Nanobody design against 5-hydroxyisourate hydrolase

Target sequence: MKKTASLLMLTTLAFAPAAFSAPAGTLSVHILDQQTGMPPSDVTVTLEKQQQDKWTPIASGKTDHDGRIKSLYPEDQDMQPGVYKVAFKTADYFHGKKLDSFFPEIPVLFTVTRTNEKLHIPLLLSQYGYSTYKGS

Starting nanobody (each chain is numbered sequentially, without an antibody numbering scheme): QVQLQESGGGLVQAGGSLRLSCAASGSIIHILGADWDRQAPGKQRELVATIFSTGGIYYADSVKGRFTISRDNAKNTVYLQMNSLKPEDTAVYYCNAVLDTEEHGMKKYWGQGTQVTVSS

A model of the two together, with the target as the first chain:
Amino acid sequence: MKKTASLLMLTTLAFAPAAFSAPAGTLSVHILDQQTGMPPSDVTVTLEKQQQDKWTPIASGKTDHDGRIKSLYPEDQDMQPGVYKVAFKTADYFHGKKLDSFFPEIPVLFTVTRTNEKLHIPLLLSQYGYSTYKGS
Amino acid sequence: QVQLQESGGGLVQAGGSLRLSCAASGSIIHILGADWDRQAPGKQRELVATIFSTGGIYYADSVKGRFTISRDNAKNTVYLQMNSLKPEDTAVYYCNAVLDTEEHGMKKYWGQGTQVTVSS
């Protein structure tokens, strides 16, 4: 009377340490009016991600009294690599000053290459033009 | 500390030329954009020309075709070449620039002004 013992399969569970990125303020923007040197407040800025040939809404914010949005990407989410578009809704700013605006909005496309890459997008704005660049 | 300094002003006969310079100094990374403004005695300050970091340029109608704005990023300097000068161009000329700075990021700075006098 002897029952055959079942072979116990030992699975080794490899624990890789989790490399957490703590996403807080991974995308910021700043607007400055080149002519006045004053930062526009209450300017709407939208963020979209390109997914399968479409633009998916991610976030929207308004600039503060310094013309900034310090954290446009949701702070509780990882910002994944991909192609993104910010759109600065600047026309109402100029119309509030009783000035014409050539640009109805200013879209800026940029590439994110690493998860939670810290990014800053400045916009130097005038009635007649604008400039932007990868900020620090 | 970050400063702008204009130079190149002076007295010139009508039809003549001057080149104004605006040098940025201090802990700056580069020039993002610049304006030249002017103010004649008893008149309001007016925009003359604008240059953006992308190379886009604007001129006021009163100077279009006669004035040229340019920049030299290696020298952190903006220029205003003024040709075919008229007595009506007599003013204090101010350089204003938005600089990317190490301490403050994007910030606008104003120069002290340089006198341009165009005689008949």

All structures here, and all verdicts on whether a swap strengthens, weakens or maintains binding, come from computation rather than measurement.

1. Problem: What does K108S, in CDR3 of the starting design, do? Solution: The variant ranks lower and is dropped. The binder's Lys108 hydrogen-bonds to the backbone of target Gln34 and Gln35 and rests against Gln34 and Gly37 in the same loop. Serine is probably too short to do this, though the variant cannot be placed reliably on the target.

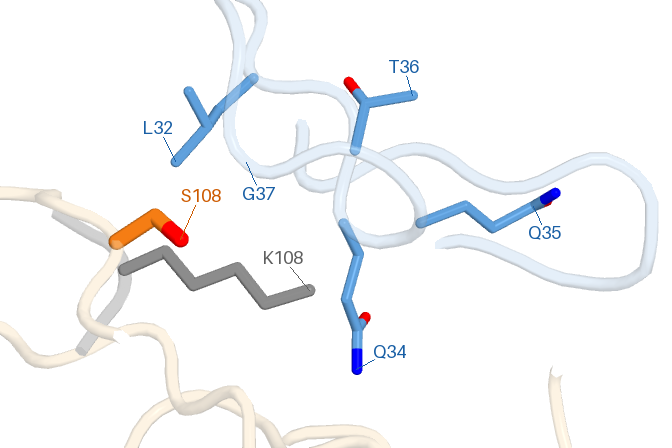
K108S beside target Gln34, Gln35 and Gly37, with the old side chain gray, the new one orange and target residues blue. Only one of the repeated predictions is pictured each time, with dashes for its possible hydrogen bonds; only those that persist from model to model count as bonds in the text.

2. Problem: How do D35Y in CDR1, I51S in CDR2 and D100S in CDR3 fare together? Solution: Predicted binding is greatly reduced, so none is kept. In the starting binder, Asp35 hydrogen-bonds to target Gln34, Ile51 grazes that residue, and Asp100 lies against target Tyr133. The variant's position is uncertain, and no single swap can be blamed.

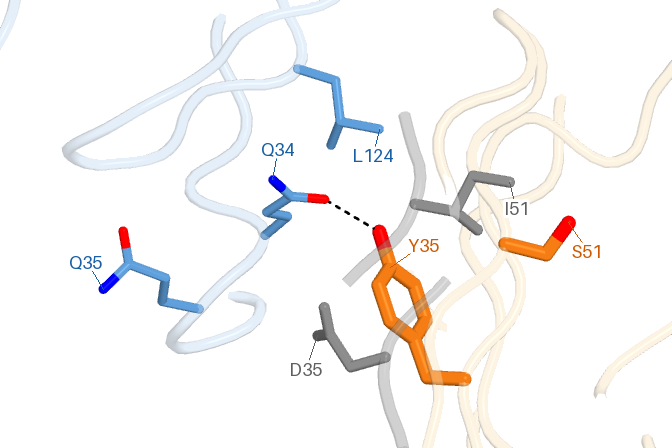
D35Y and I51S with target Gln34, Gln35 and Leu124.

3. Problem: What happens with K108Y in CDR3? Solution: This is a poorer predicted binder and is set aside. Tyrosine is longer than serine and can donate a hydrogen bond, yet again no dependable binding geometry emerges. Lysine's flexible chain and charged tip may suit the backbone of the target's Gln34 loop better than either replacement.

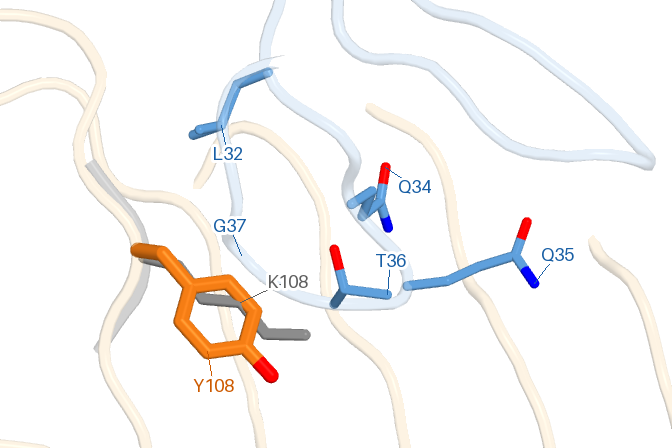
K108Y with target Gln34, Gln35 and Gly37.

4. Problem: What is the effect of combining G33L (CDR1), F52L (CDR2) and K108E (CDR3)? Solution: The variant ranks far lower and is discarded. The binder's Gly33 sits at the edge of contact with target Gln34 and Leu124, and its Phe52 meets target Gln34, Ser126 and Gly129. Glutamate cannot donate lysine's hydrogen bonds, but with three swaps and no trustworthy model of the complex, the cause stays open.

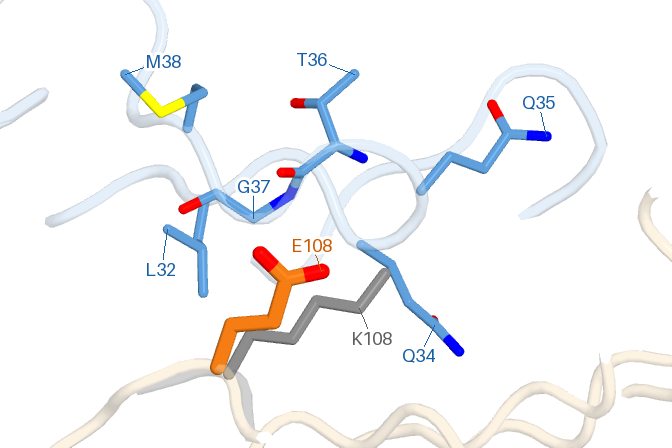
K108E near target Gln34, Gln35 and Gly37, with the variant laid onto the earlier design's pose.

5. Problem: How does the complex respond to A34Y in CDR1? Solution: Predicted binding is essentially unchanged, and alanine stays. Both residues only brush target Gln34, which gains a contact with binder Asp35 and loses one with binder Val98. The added ring apparently finds little to hold.

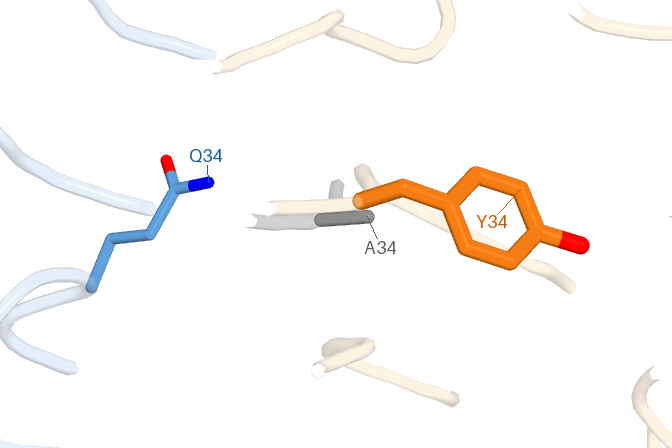
A34Y with target Gln34.

6. Problem: What does G56R in CDR2 do? Solution: The swap is predicted to be harmless but brings no clear gain, so the starting design remains the best so far. Glycine has no lasting contact, whereas arginine hydrogen-bonds to the backbone of target Tyr128. Binder Phe52 meanwhile loses touch with target Gly129, which may offset the new bond.

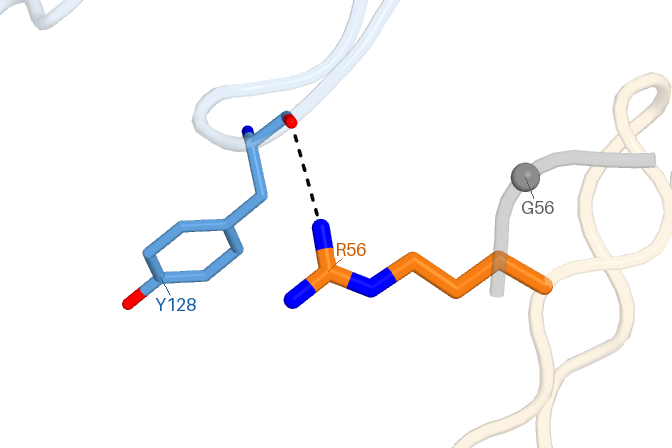
G56R with target Tyr128.

7. Problem: How does F52V in CDR2 fare? Solution: It is predicted to stabilize the complex, and the variant becomes the best design so far. Phenylalanine touches target Gln34, Ser126 and Gly129, while valine settles on the strand formed by Gly129, Tyr130 and Ser131. Binder Thr50 now hydrogen-bonds to target Gln34 and Gln35 and contacts Tyr128. Removing the ring plausibly gives this polar network room to form.

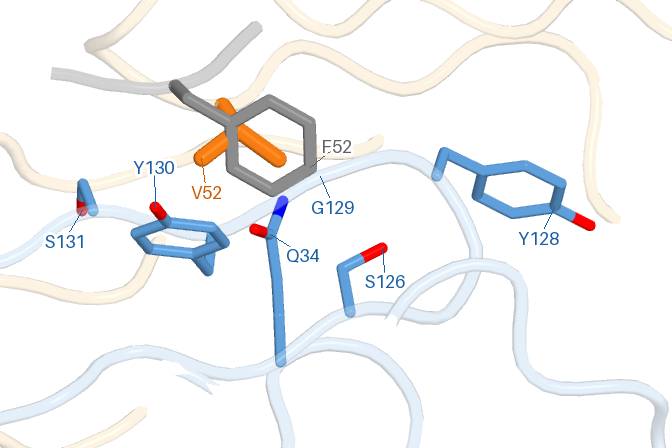
F52V with target Gln34, Ser126, Gly129, Tyr130 and Ser131.

8. Problem: What follows from T54L in CDR2? Solution: The variant ranks about level and is not adopted. Binder Thr54 hydrogen-bonds to the backbone of target Tyr130 and leans on Ser131, whereas leucine has no hydroxyl and only skims Ser131. Hydrogen bonds from binder Ala34 to target Gln34 and from binder Ser53 to target Ser131 also disappear. The contacts do not explain why these losses cost so little.

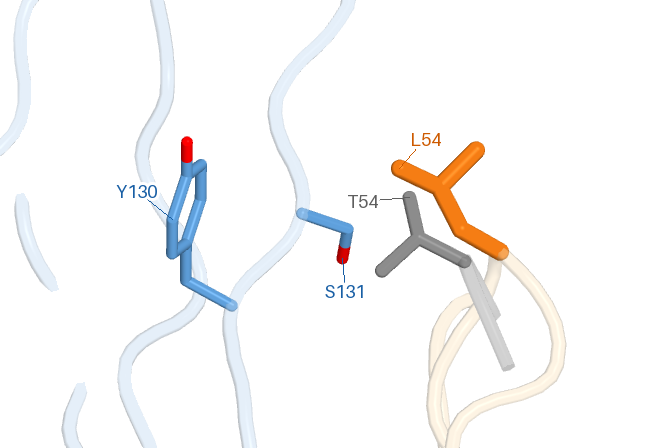
T54L with target Tyr130 and Ser131.

9. Problem: What is the effect of T50S in CDR2? Solution: Predicted binding is improved, and the swap joins F52V in the best design so far. Serine keeps both hydrogen bonds to target Gln34 and Gln35 but gives up threonine's contact with Tyr128. The hydroxyl seems to be what matters, and shedding the methyl group may ease its fit, though no new contact accounts for the gain.

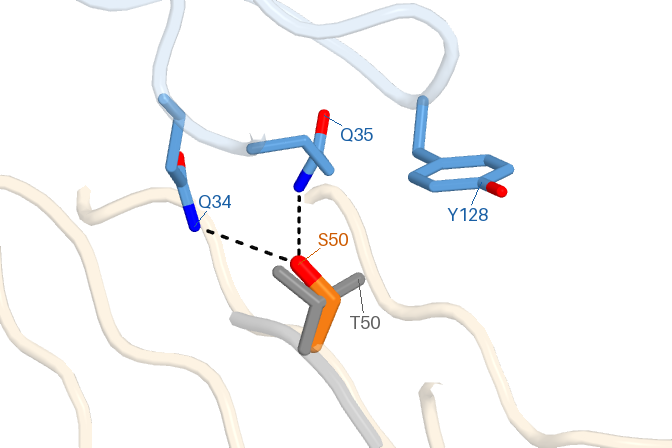
T50S with target Gln34, Gln35 and Tyr128.

10. Problem: What happens with Y58F in CDR2? Solution: Predicted binding stays about the same, so tyrosine is retained for now. Either ring lies against target Tyr128, suggesting that the binder's hydroxyl adds little here.

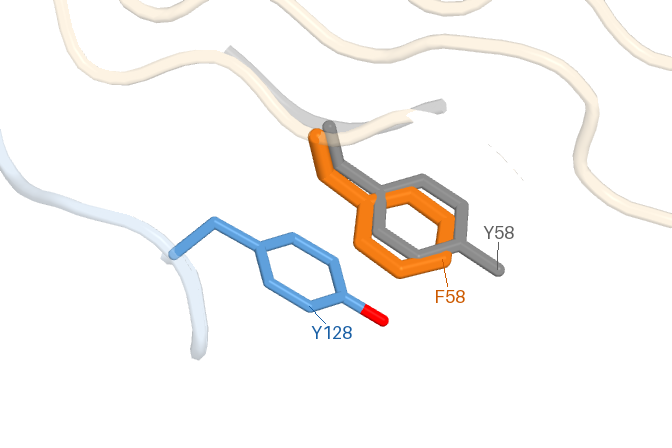
Y58F with target Tyr128.

11. Problem: How does K107G in CDR3 fare? Solution: The swap is predicted to be very harmful and is rejected. Lysine and glycine alike make only marginal contact with target Leu32, so the contacts offer no explanation. Glycine may loosen the binder's backbone between Met106 and Lys108, both of which engage the target extensively.

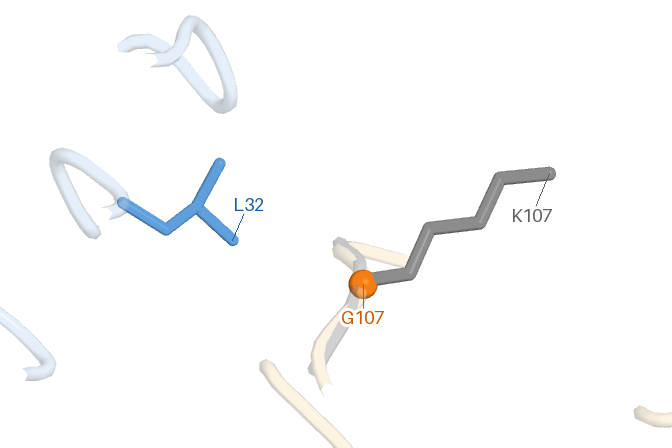
K107G with target Leu32.

12. Problem: With Ser50 in place, what does the reverse swap V52F in CDR2 do? Solution: The variant ranks lower, and valine stays. The ring spreads over target Gln34, Ser126, Tyr128, Gly129 and Tyr130. The backbones of binder Leu32 and Ser53 gain hydrogen bonds to target Ser131, and binder Asp35 gains a contact with target Gln34. However, binder Ser50 loses its bonds to both glutamines, and Asp35 its bond to Gln35. As in variant 7, that network appears to count for more than the ring's broad contact.

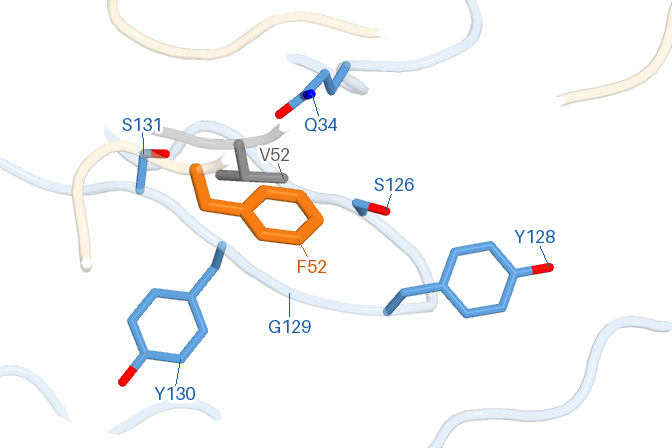
V52F with target Gln34, Ser126, Tyr128, Gly129 and Tyr130.

13. Problem: What comes of I31F in CDR1 together with S53R and Y58F in CDR2? Solution: This is a better predicted binder, and all three swaps enter the best design so far. Binder position 31 has no persistent target contact before or after. Arg53 hydrogen-bonds to target Ser131 as serine does, Phe58 stays on target Tyr128, and binder His30 newly meets target Tyr133. Y58F alone is neutral, which points toward the other two swaps, but neither is tested separately.

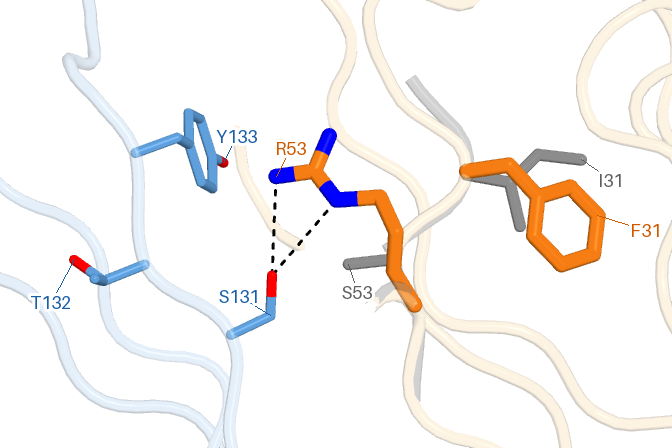
S53R and I31F with target Ser131, Thr132 and Tyr133.

14. Problem: How do G33L and D35Y in CDR1 fare alongside V52I in CDR2? Solution: They are predicted to destabilize the complex greatly and are dropped. Binder Leu33 presses on target Gln34 and Leu124, which glycine only grazes. Tyr35, however, lacks aspartate's bonds to target Gln34 and Gln35, and Ile52 loses valine's hold on the Gly129–Ser131 strand. Binder Ala34 and Ser50 lose their glutamine bonds too. The combined bulk probably crowds this site, though the swaps cannot be judged separately.

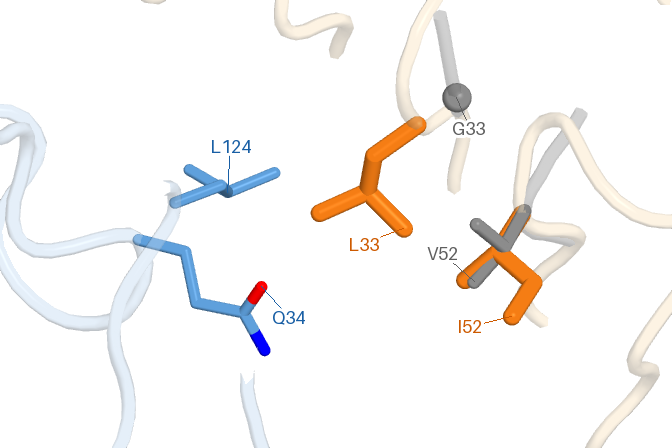
V52I and G33L with target Gln34 and Leu124, with the old binder laid onto the new pose.

15. Problem: What does F58K in CDR2 do? Solution: Predicted binding is sharply reduced, so phenylalanine stays. Lysine still contacts target Tyr128, but binder Asp35 and Ser50 both lose their hydrogen bonds to target Gln35. Since tyrosine and phenylalanine perform alike, a flat ring against Tyr128 may steady the neighboring network in a way a flexible, charged chain cannot.

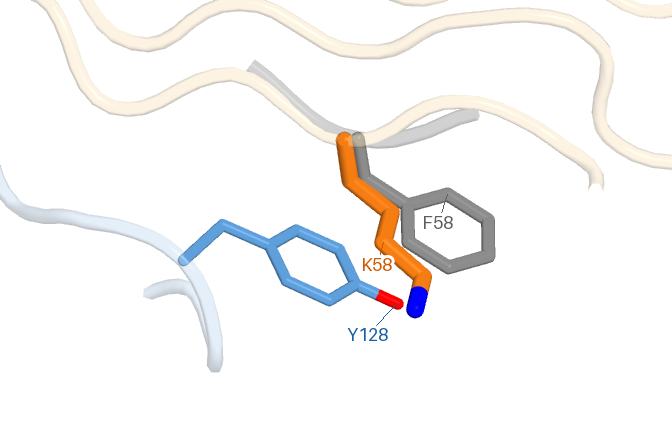
F58K with target Tyr128.

16. Problem: What is the joint effect of L32I (CDR1), T54I (CDR2) and M106F (CDR3)? Solution: The variant ranks much lower and is not carried forward. Binder Ile32 keeps leucine's contact with target Tyr133 and adds Leu124, and the backbones of Ile32 and Arg53 gain bonds to target Ser131. Ile54 loses threonine's bond to target Tyr130, while Phe106 keeps methionine's contacts except target Ile31. Binder Ala34 loses its bond to target Gln34, and Asp35 and Ser50 lose theirs to Gln35. Disruption of that network may explain the drop, but no one swap is isolated.

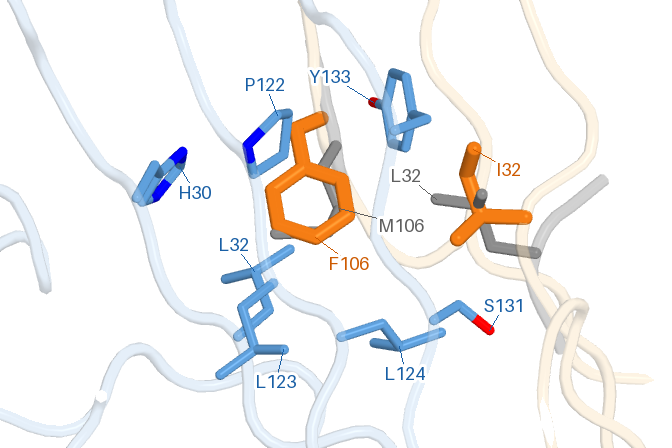
M106F and L32I with target His30, Leu32, Pro122, Leu123, Leu124, Ser131 and Tyr133.

17. Problem: What happens with M106R in CDR3? Solution: It gives a far poorer predicted binder, and methionine is kept. Met106 nestles against target His30, Ile31, Leu32, Pro122, Leu123 and Leu124, a largely nonpolar strand surface. Burying a charge there is probably costly, although the variant has no reliable modelled placement to confirm this.

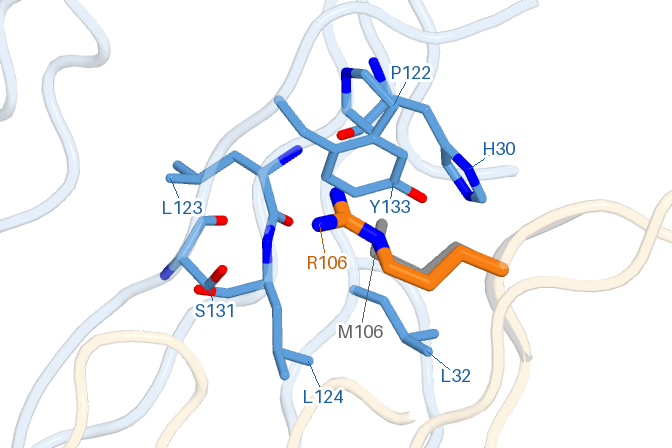
M106R near target His30, Leu32, Pro122, Leu123 and Leu124, with the variant laid onto the earlier design's pose.

18. Problem: How does D35N in CDR1 fare? Solution: The swap is predicted to be harmful, and aspartate stays. Asparagine keeps the hydrogen bonds to target Gln34 and Gln35 and adds one to the Gln34 backbone, while binder Val52 loses contact with target Ser131. A charged carboxylate may accept stronger bonds than a neutral amide, but the contacts alone do not settle this.

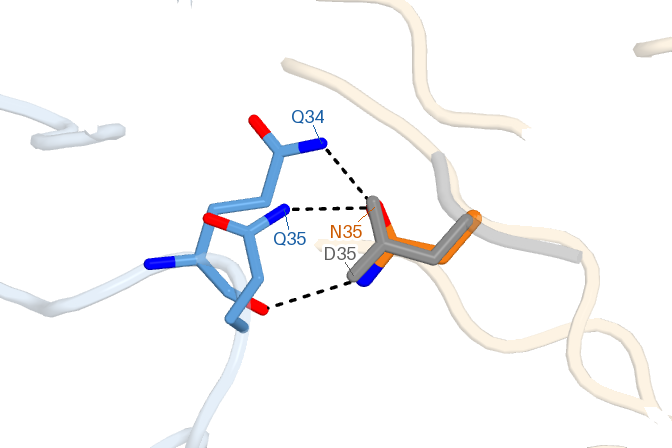
D35N with target Gln34 and Gln35.

The best design overall is variant 13, carrying I31F, T50S, F52V, S53R and Y58F. It ranks far higher than the start, and its interface is predicted with confidence.

Final sequence: QVQLQESGGGLVQAGGSLRLSCAASGSIIHFLGADWDRQAPGKQRELVASIVRTGGIFYADSVKGRFTISRDNAKNTVYLQMNSLKPEDTAVYYCNAVLDTEEHGMKKYWGQGTQVTVSS

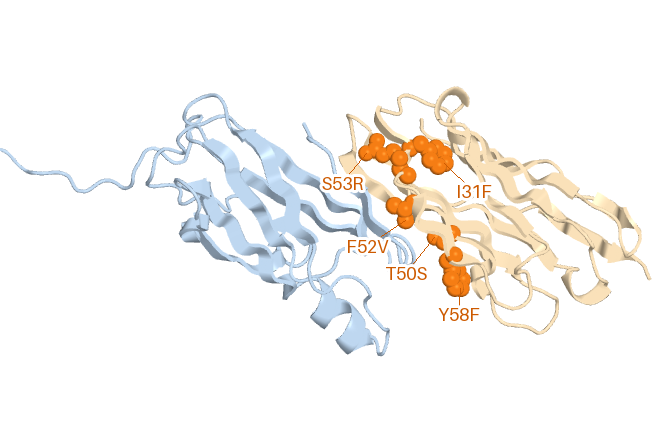
The whole final complex, with the target pale blue, the binder pale orange and side chains that differ from the start as orange spheres.

The predictions favor a binder that surrounds the target's Gln34 and Gln35 with hydrogen bonds. On the binder, that means aspartate at 35, a small hydroxyl side chain at 50 and lysine at 108, supported by the backbones of Ala34 and Ile51. Compact valine at 52 suits the target's Gly129–Ser131 strand, and an aromatic ring at 58 suits target Tyr128. Flexible, nonpolar Met106 covers the target patch around Leu32 and Leu124, joined by Val98. Binder Arg53 and Thr54 bond to the target's Tyr130–Ser131 segment, and binder His30, Leu32 and Asp100 meet target Tyr133, though none of these is shown to be essential.

The predictions disfavor phenylalanine at binder position 52, lysine at 58, arginine at 106, glycine at 107, and replacement of Asp35 or Lys108. Binder positions 34, 54 and 56 each tolerate the larger side chain tried alone, without benefit. Extra contacts elsewhere do not raise the ranking in any variant that gives up hydrogen bonds to the two target glutamines.